The target is a bacterial dUTP diphosphatase.

Target sequence: MMFGKKFVITVCNEENYSLYENHTTYHQGDSGLDLYIVSDEFIPPHQTTFVKLGIKCQSQSFQWCVWKWFKRGFTKYNSYFLFPRSSISKTPLLLKNSIGLIDSGYTGEIIAALYNSSSDPFFLQRGERYVQLVNADLSPVSFELAKHLRTTERGSGGFGSTGGTGGSGSKDLENLNSLEDLN

Starting minibinder: EEHESHNFPNSPEVKEFYFEVFDEIREAGKEELYALFQELYRENGYLESPEARKKALRVIRKKAQ

Predicted structure:
Amino acid sequence: MMFGKKFVITVCNEENYSLYENHTTYHQGDSGLDLYIVSDEFIPPHQTTFVKLGIKCQSQSFQWCVWKWFKRGFTKYNSYFLFPRSSISKTPLLLKNSIGLIDSGYTGEIIAALYNSSSDPFFLQRGERYVQLVNADLSPVSFELAKHLRTTERGSGGFGSTGGTGGSGSKDLENLNSLEDLN
Amino acid sequence: EEHESHNFPNSPEVKEFYFEVFDEIREAGKEELYALFQELYRENGYLESPEARKKALRVIRKKAQ
Repeated sequence: MMFGKKFVITVCNEENYSLYENHTTYHQGDSGLDLYIVSDEFIPPHQTTFVKLGIKCQSQSFQWCVWKWFKRGFTKYNSYFLFPRSSISKTPLLLKNSIGLIDSGYTGEIIAALYNSSSDPFFLQRGERYVQLVNADLSPVSFELAKHLRTTERGSGGFGSTGGTGGSGSKDLENLNSLEDLN
Repeated sequence: EEHESHNFPNSPEVKEFYFEVFDEIREAGKEELYALFQELYRENGYLESPEARKKALRVIRKKAQ
């Protein structure tokens, strides 16, 4: 039996947990899960800022593999998207990469590349929402907020690519989805 | 320990200060200074302190000359 996908979200700082604990804009059946600005910031005129959204995320689905004499469940990790919310059209902000593709193996912080098309600074306040997570197939979203989850690193059967970047981060962000090369 | 405060909210006074700084950068024609100011903002308590704002302004003005 295959269930729908869910986003398993961990916060990068405990302070951000409360934003998601009472996620007031999520409704069952929604196609997008709004993400929050977690720090007051500004985006300079005509510039892109890579805004850290204070969470890490995995898209998971549970699948049963059934054979005649046994069955086994396992977790599948999925790729997903970071979309702008429709409300962004009321601001001078753009997602620089239009849509973020987040590979199933990415375990770094979710980052939004927000471009300010105006001649004035644009201020982001904690708790505002400009982007959303979307399943690749647009199926309804659900999410699980995990507190202090320890990712099992090497040898636990996790994805590859974690732990190898040593905090170097992105070197050239012009070519990047907000998440591909960031850890 | 994590940050105790949830980030200082931008006050109207702080926002007015930012517009002043942005105007100075724009007048100097040195767009690279926006990124410097952004970093000063992040590293100095979101410039909530008048002392931090004074320091940041001095740094920006020196580079703008």

All structures and outcomes here are computed predictions, and none has been confirmed by experiment.

In the binder's second helix, Gln38 rests against target Phe42 and Pro44 and hydrogen-bonds to Thr49 and the Phe42 backbone. Does the Q38F variant hold on to the target more tightly?

Prediction: Seemingly not; its grip loosens. The variant cannot be placed on the target with confidence. A phenylalanine side chain can make neither hydrogen bond, which probably outweighs any extra packing it offers.

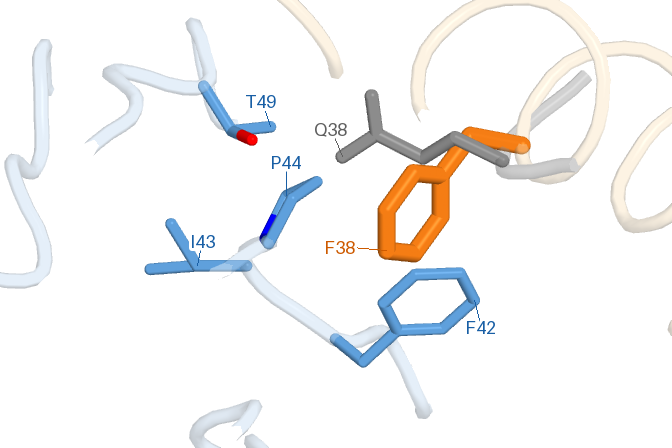
Q38F beside target Phe42, Pro44 and Thr49, with the old side chain gray, the new one orange and target residues blue. Throughout, dashed lines are the polar contacts of just the one model drawn; a bond that most other predictions lack is treated as absent in the text.

Binder His6 sits in a loop and has no lasting contact with the target. Relative to the current lead, still the starting design, is the H6W variant a tighter or a looser binder?

Prediction: Neither; computed affinity is about the same. The binder shifts, with Trp6 lying against target Pro92 and Phe122 and binder Asn7 hydrogen-bonding to target Glu128. These new contacts bring no clear advantage, and the swap is dropped.

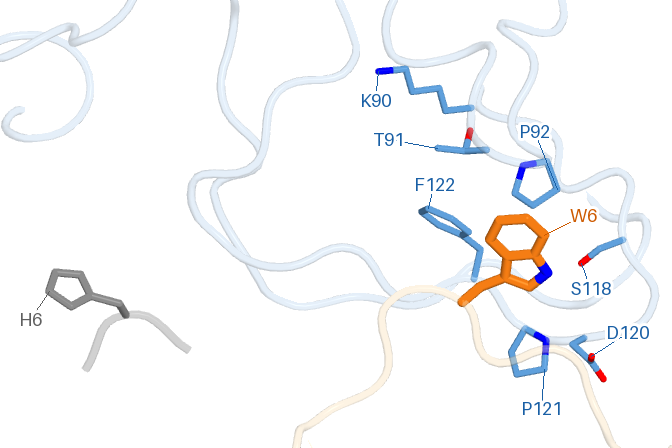
H6W with target Pro92, Phe122 and their neighbors.

Arg42, in the binder's second helix, forms a salt bridge with target Glu41. What does R42V do to affinity?

Prediction: Lowers it. No reliable binding position emerges. Valine is short and uncharged, so the loss of the salt bridge is the likely cause.

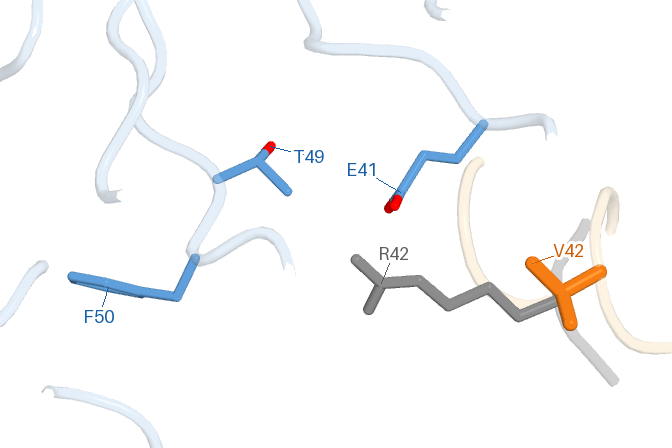
R42V near target Glu41, Thr49 and Phe50.

On the same helix, binder Tyr34 covers target Pro44, Pro45 and Gln47. Can the Y34E variant out-bind the current lead?

Prediction: No, it falls short, and its placement is uncertain. Aromatic rings stack well on prolines, whereas a charged glutamate probably suits this largely nonpolar patch poorly.

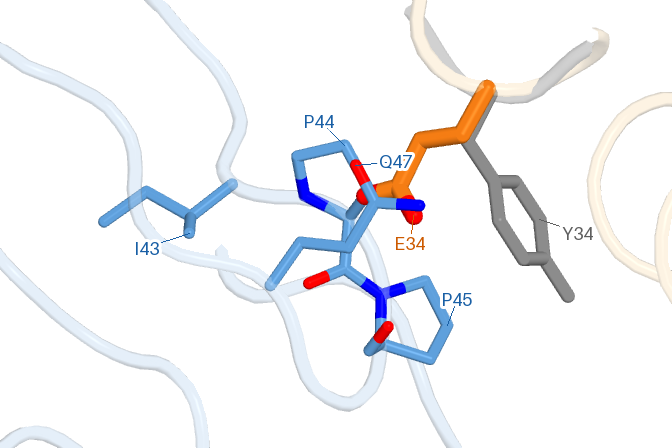
Y34E beside target Pro44, Pro45 and Gln47.

Binder Phe8, in the opening loop, only grazes target Asp40, while Val59 in the binder's third helix has no regular target partner. Does the variant with F8V and V59I hold on more tightly?

Prediction: Seemingly yes, and it becomes the current lead. The binder shifts, and the backbones of its Val8 and His6 hydrogen-bond to target Ser39. Binder Tyr34 trades target Gln47 for Pro121, and binder Arg42 gains a hydrogen bond to the target's Phe50 backbone. Binder Glu31 loses its bond to target Gln47, and binder Tyr41 its packing against target Asp40. A smaller residue at position 8 may let the loop settle closer. Ile59 stays out of contact, but neither swap is tested alone.

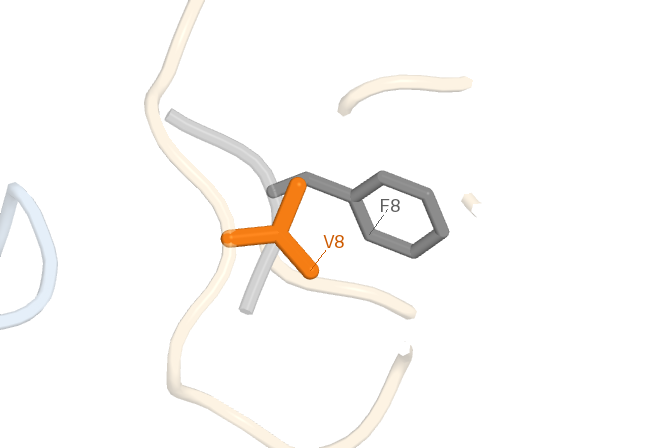
F8V, with no target residue near enough to be drawn.

Binder Asn7 now nestles against target Asn13 and Val38 and bonds to Ser39 through its backbone. Binder Gln38 retains its bonds to target Phe42 and Thr49. Is the variant with N7R and Q38F a tighter or a looser binder than the current lead?

Prediction: Far looser, with no dependable arrangement on the target. Q38F is already unfavorable alone in the starting design, and disturbing the loop may add to the cost.

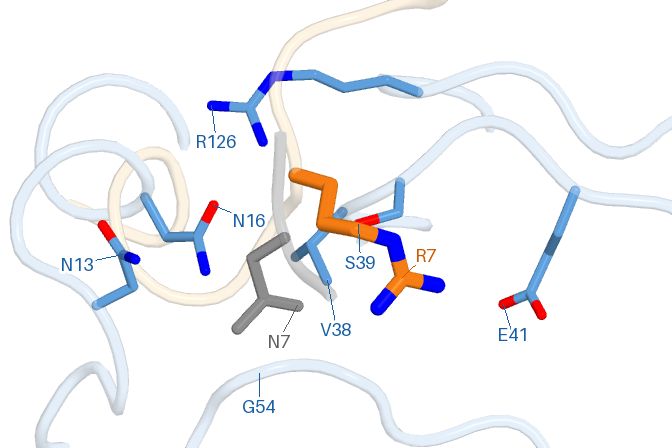
N7R among target Asn13, Val38, Ser39 and Arg126.

Glu4 in the binder's loop brushes target Asn13, and binder Tyr34 lies across target Pro44, Pro45 and Pro121. What do E4M and Y34I together do to affinity?

Prediction: They lower it sharply, leaving the binding position unclear. Isoleucine is nonpolar but lacks a flat ring, so this result and Y34E both fit a preference for an aromatic face against the prolines. E4M may share the blame.

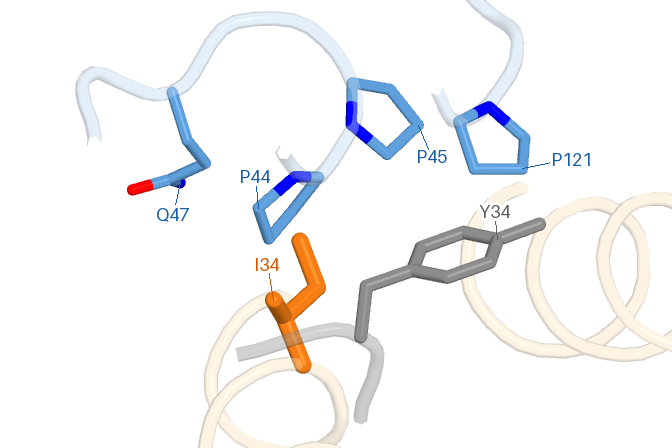
Y34I beside target Pro44, Pro45 and Pro121.

Arg26, in the binder's first helix, makes a salt bridge with target Asp120, while Glu43 in its second helix has no consistent contact. Can the variant with R26H and E43L out-bind the current lead?

Prediction: No, it falls far short, and no trustworthy complex results. Histidine is shorter than arginine and mostly neutral, so it probably cannot sustain the bridge, though the effect of E43L cannot be separated out.

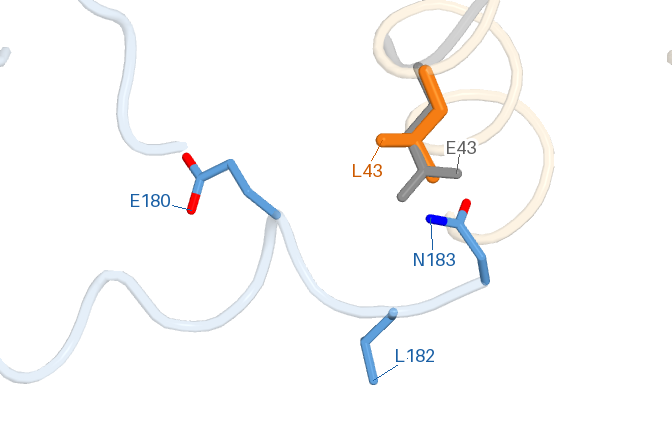
E43L near target Glu180, Leu182 and Asn183.

Binder Leu40, in the second helix, has no steady partner, unlike binder Arg26 with its bridge to target Asp120. Does the variant with R26E and L40G hold on more tightly?

Prediction: Seemingly not; its grip loosens greatly, and where it sits is uncertain. Glutamate would put a negative charge near the target's aspartate, and glycine tends to destabilize helices. Either or both could be responsible.

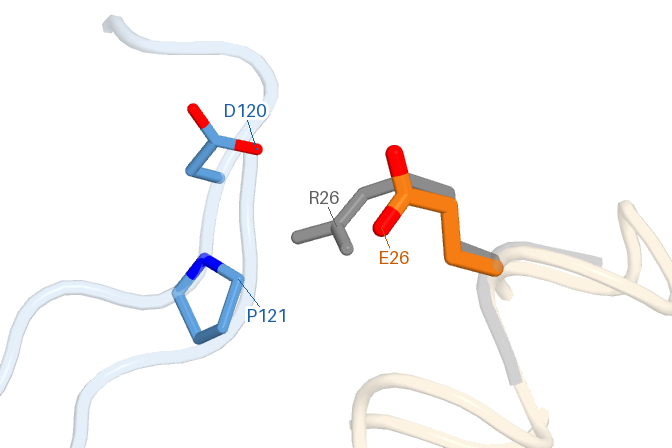
R26E facing target Asp120 and Pro121.

Asn10 in the binder's loop leans on target Asp40 and hydrogen-bonds to its backbone. Binder Phe22, in the first helix, presses against target Phe42 and Pro121. Is the variant with N10R and F22L a tighter or a looser binder?

Prediction: Much looser, without a convincing fit to the target. Leucine may fill the space between the target's rings less well, and a long arginine may not reproduce asparagine's close hydrogen bond. Their separate effects are unknown.

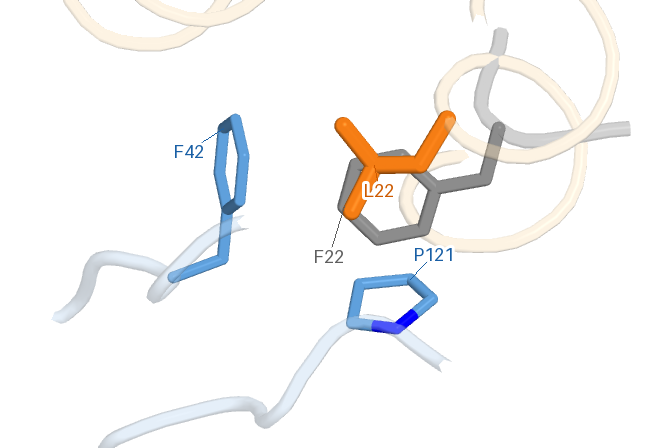
F22L with target Phe42 and Pro121.

Binder Asn7 still lies against target Asn13 and Val38, its backbone bonded to Ser39. What does N7R alone do to affinity?

Prediction: Lowers it, though less than when paired with Q38F. Arg7 merely rests against target Ser39, and the backbone bonds from binder positions 6 and 7 are gone. The larger side chain seems to unseat the loop.

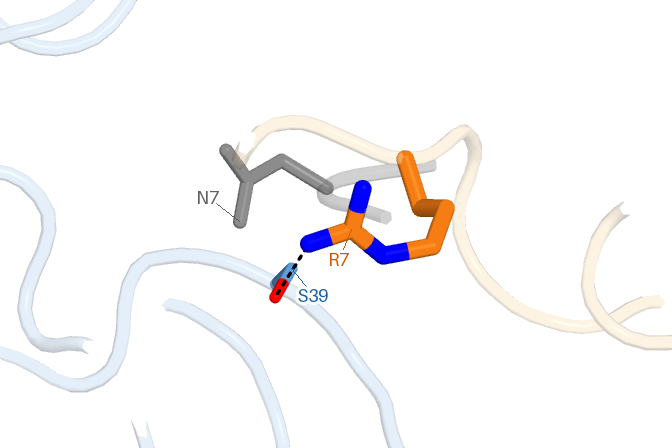
N7R next to target Ser39.

Leu40, in the binder's second helix, makes no sustained contact with the target. Can the L40F variant out-bind the current lead?

Prediction: No, it falls short. The binder adopts a different position, with Phe40 against Asn175 and Leu179 near the end of the target chain. The added ring may encourage a competing, less favorable arrangement.

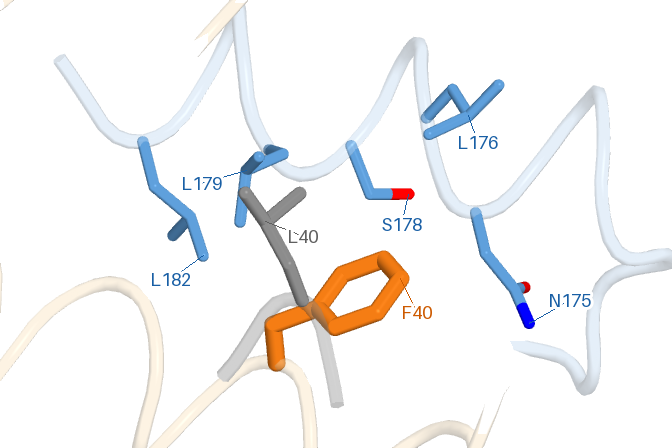
L40F with target Asn175, Leu179 and nearby residues.

Glu1, at the binder's tip, has no stable contact, and Glu39 in its second helix just skims target Leu179 and Leu182. Does the variant with E1M and E39T hold on more tightly?

Prediction: Seemingly yes, and both swaps pass into the current lead. Neither new residue engages the target steadily, although binder Pro9 now meets target Glu15. Shedding negative charge could help against an acidic target surface, but the contacts do not clearly explain the gain or show which swap matters.

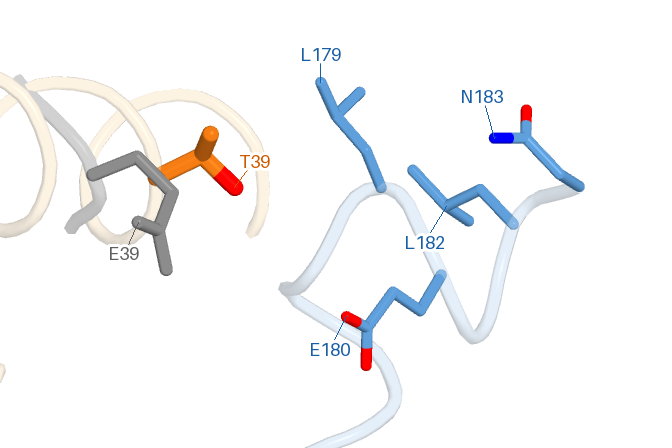
E39T near target Leu179, Glu180 and Leu182.

Binder Val8 touches target Asn13 and bonds to Ser39 through its backbone. Binder Arg42 pairs with target Glu41 and hydrogen-bonds to the Phe50 backbone. Is the variant with V8I and R42E a tighter or a looser binder than the current lead?

Prediction: Far looser, and it cannot be positioned reliably. Reversing the charge likely turns attraction to target Glu41 into repulsion, consistent with the loss from R42V. The extra bulk of Ile8 may also contribute.

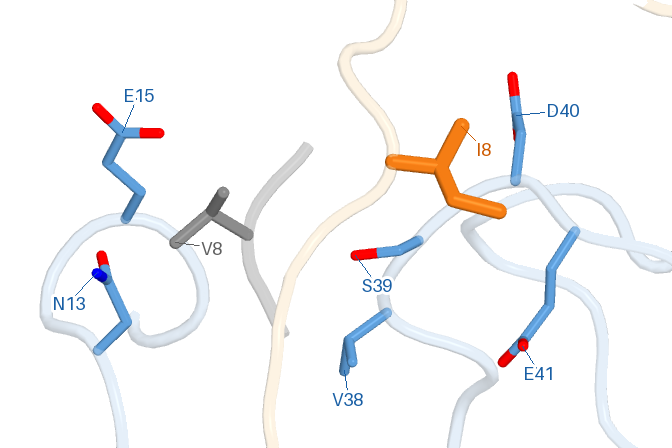
V8I among target Asn13, Glu15, Ser39 and Asp40.

Phe19, in the binder's first helix, contacts target Phe123. Glu31, in its second, sits against target Pro45 and hydrogen-bonds to His46. What do F19V and E31H do to affinity?

Prediction: They lower it greatly, and the complex is poorly defined. Valine probably cannot reach the target's aromatic ring, and histidine may not preserve the glutamate's hydrogen bond. The loss cannot be assigned to one swap.

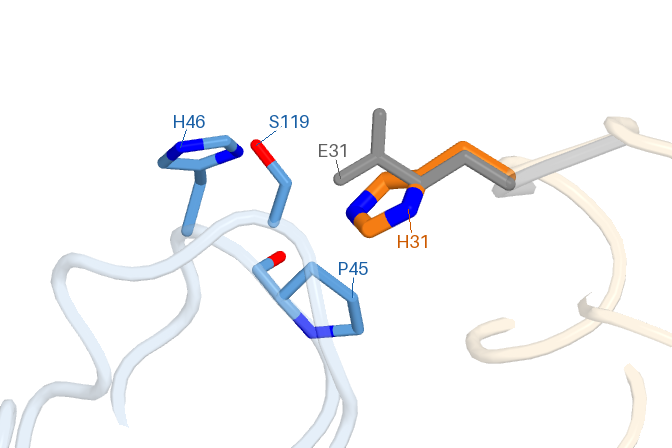
E31H beside target Pro45, His46 and Ser119.

Tyr41, in the binder's second helix, lies against target Glu41 and Phe42 and hydrogen-bonds to the latter's backbone. Can the Y41V variant out-bind the current lead?

Prediction: Yes, it can, and the swap is kept. Val41 makes only glancing contact with target Asp40, Glu41 and Phe42. The binder shifts, however, and its Tyr18 now packs against target Glu41 and Phe42 and bonds to the Asp40 backbone. Binder Pro9 leaves target Arg126, and binder Asn10 and Glu31 lose their hydrogen bonds to target Asp40 and His46, respectively. Removing one tyrosine apparently makes room for another that fits better.

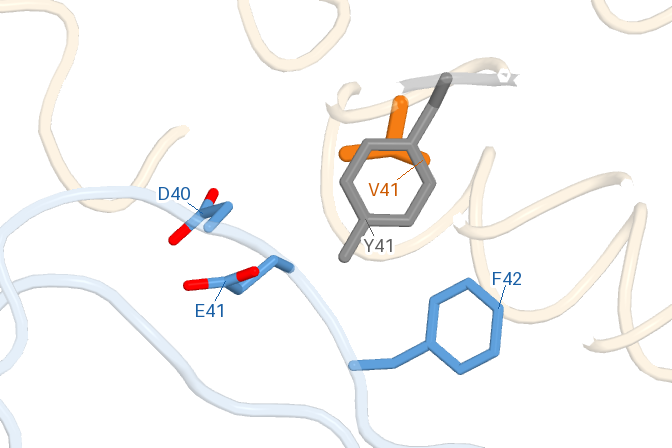
Y41V beside target Asp40, Glu41 and Phe42.

This variant is the best overall. It carries E1M, F8V, E39T, Y41V and V59I, and is predicted to bind far better than the starting design, with a confidently modelled interface.

Its sequence: MEHESHNVPNSPEVKEFYFEVFDEIREAGKEELYALFQTLVRENGYLESPEARKKALRIIRKKAQ

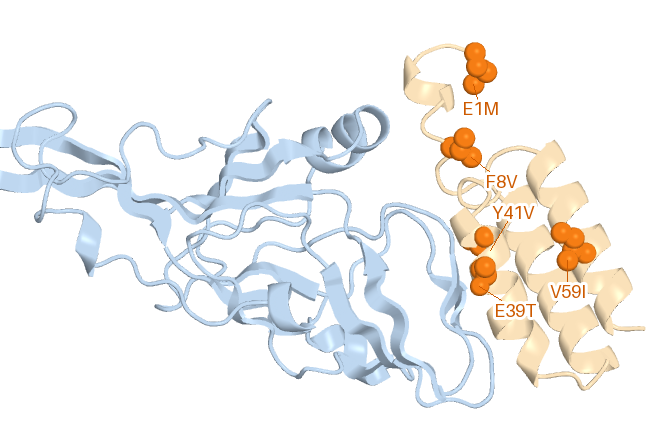
The final complex, with the target pale blue, the binder pale orange and side chains that differ from the start as orange spheres.

The predictions favor a binder that surrounds target Phe42 with aromatic side chains, here Tyr18, Phe22, Tyr34 and Phe37. Binder Tyr34 also covers target Pro44, Pro45 and Pro121, while binder Lys15, Tyr18 and Phe19 meet target Phe123. Around this core they favor matched polar groups: glutamine at binder position 38 for target Thr49 and the Phe42 backbone, and arginines at 42 and 26 for target Glu41 and Asp120. Single swaps support the choices at binder positions 34, 38 and 42, whereas 19, 22 and 26 are changed only alongside other positions.

They also favor valine over tyrosine at binder position 41, and compact loop residues, Asn7 and possibly Val8, near target Ser39. The changes to avoid are removing or reversing the positive charges that face the target's acids, stripping rings from the aromatic core, replacing Gln38 with a nonpolar ring, and adding bulk at binder positions 7 or 40.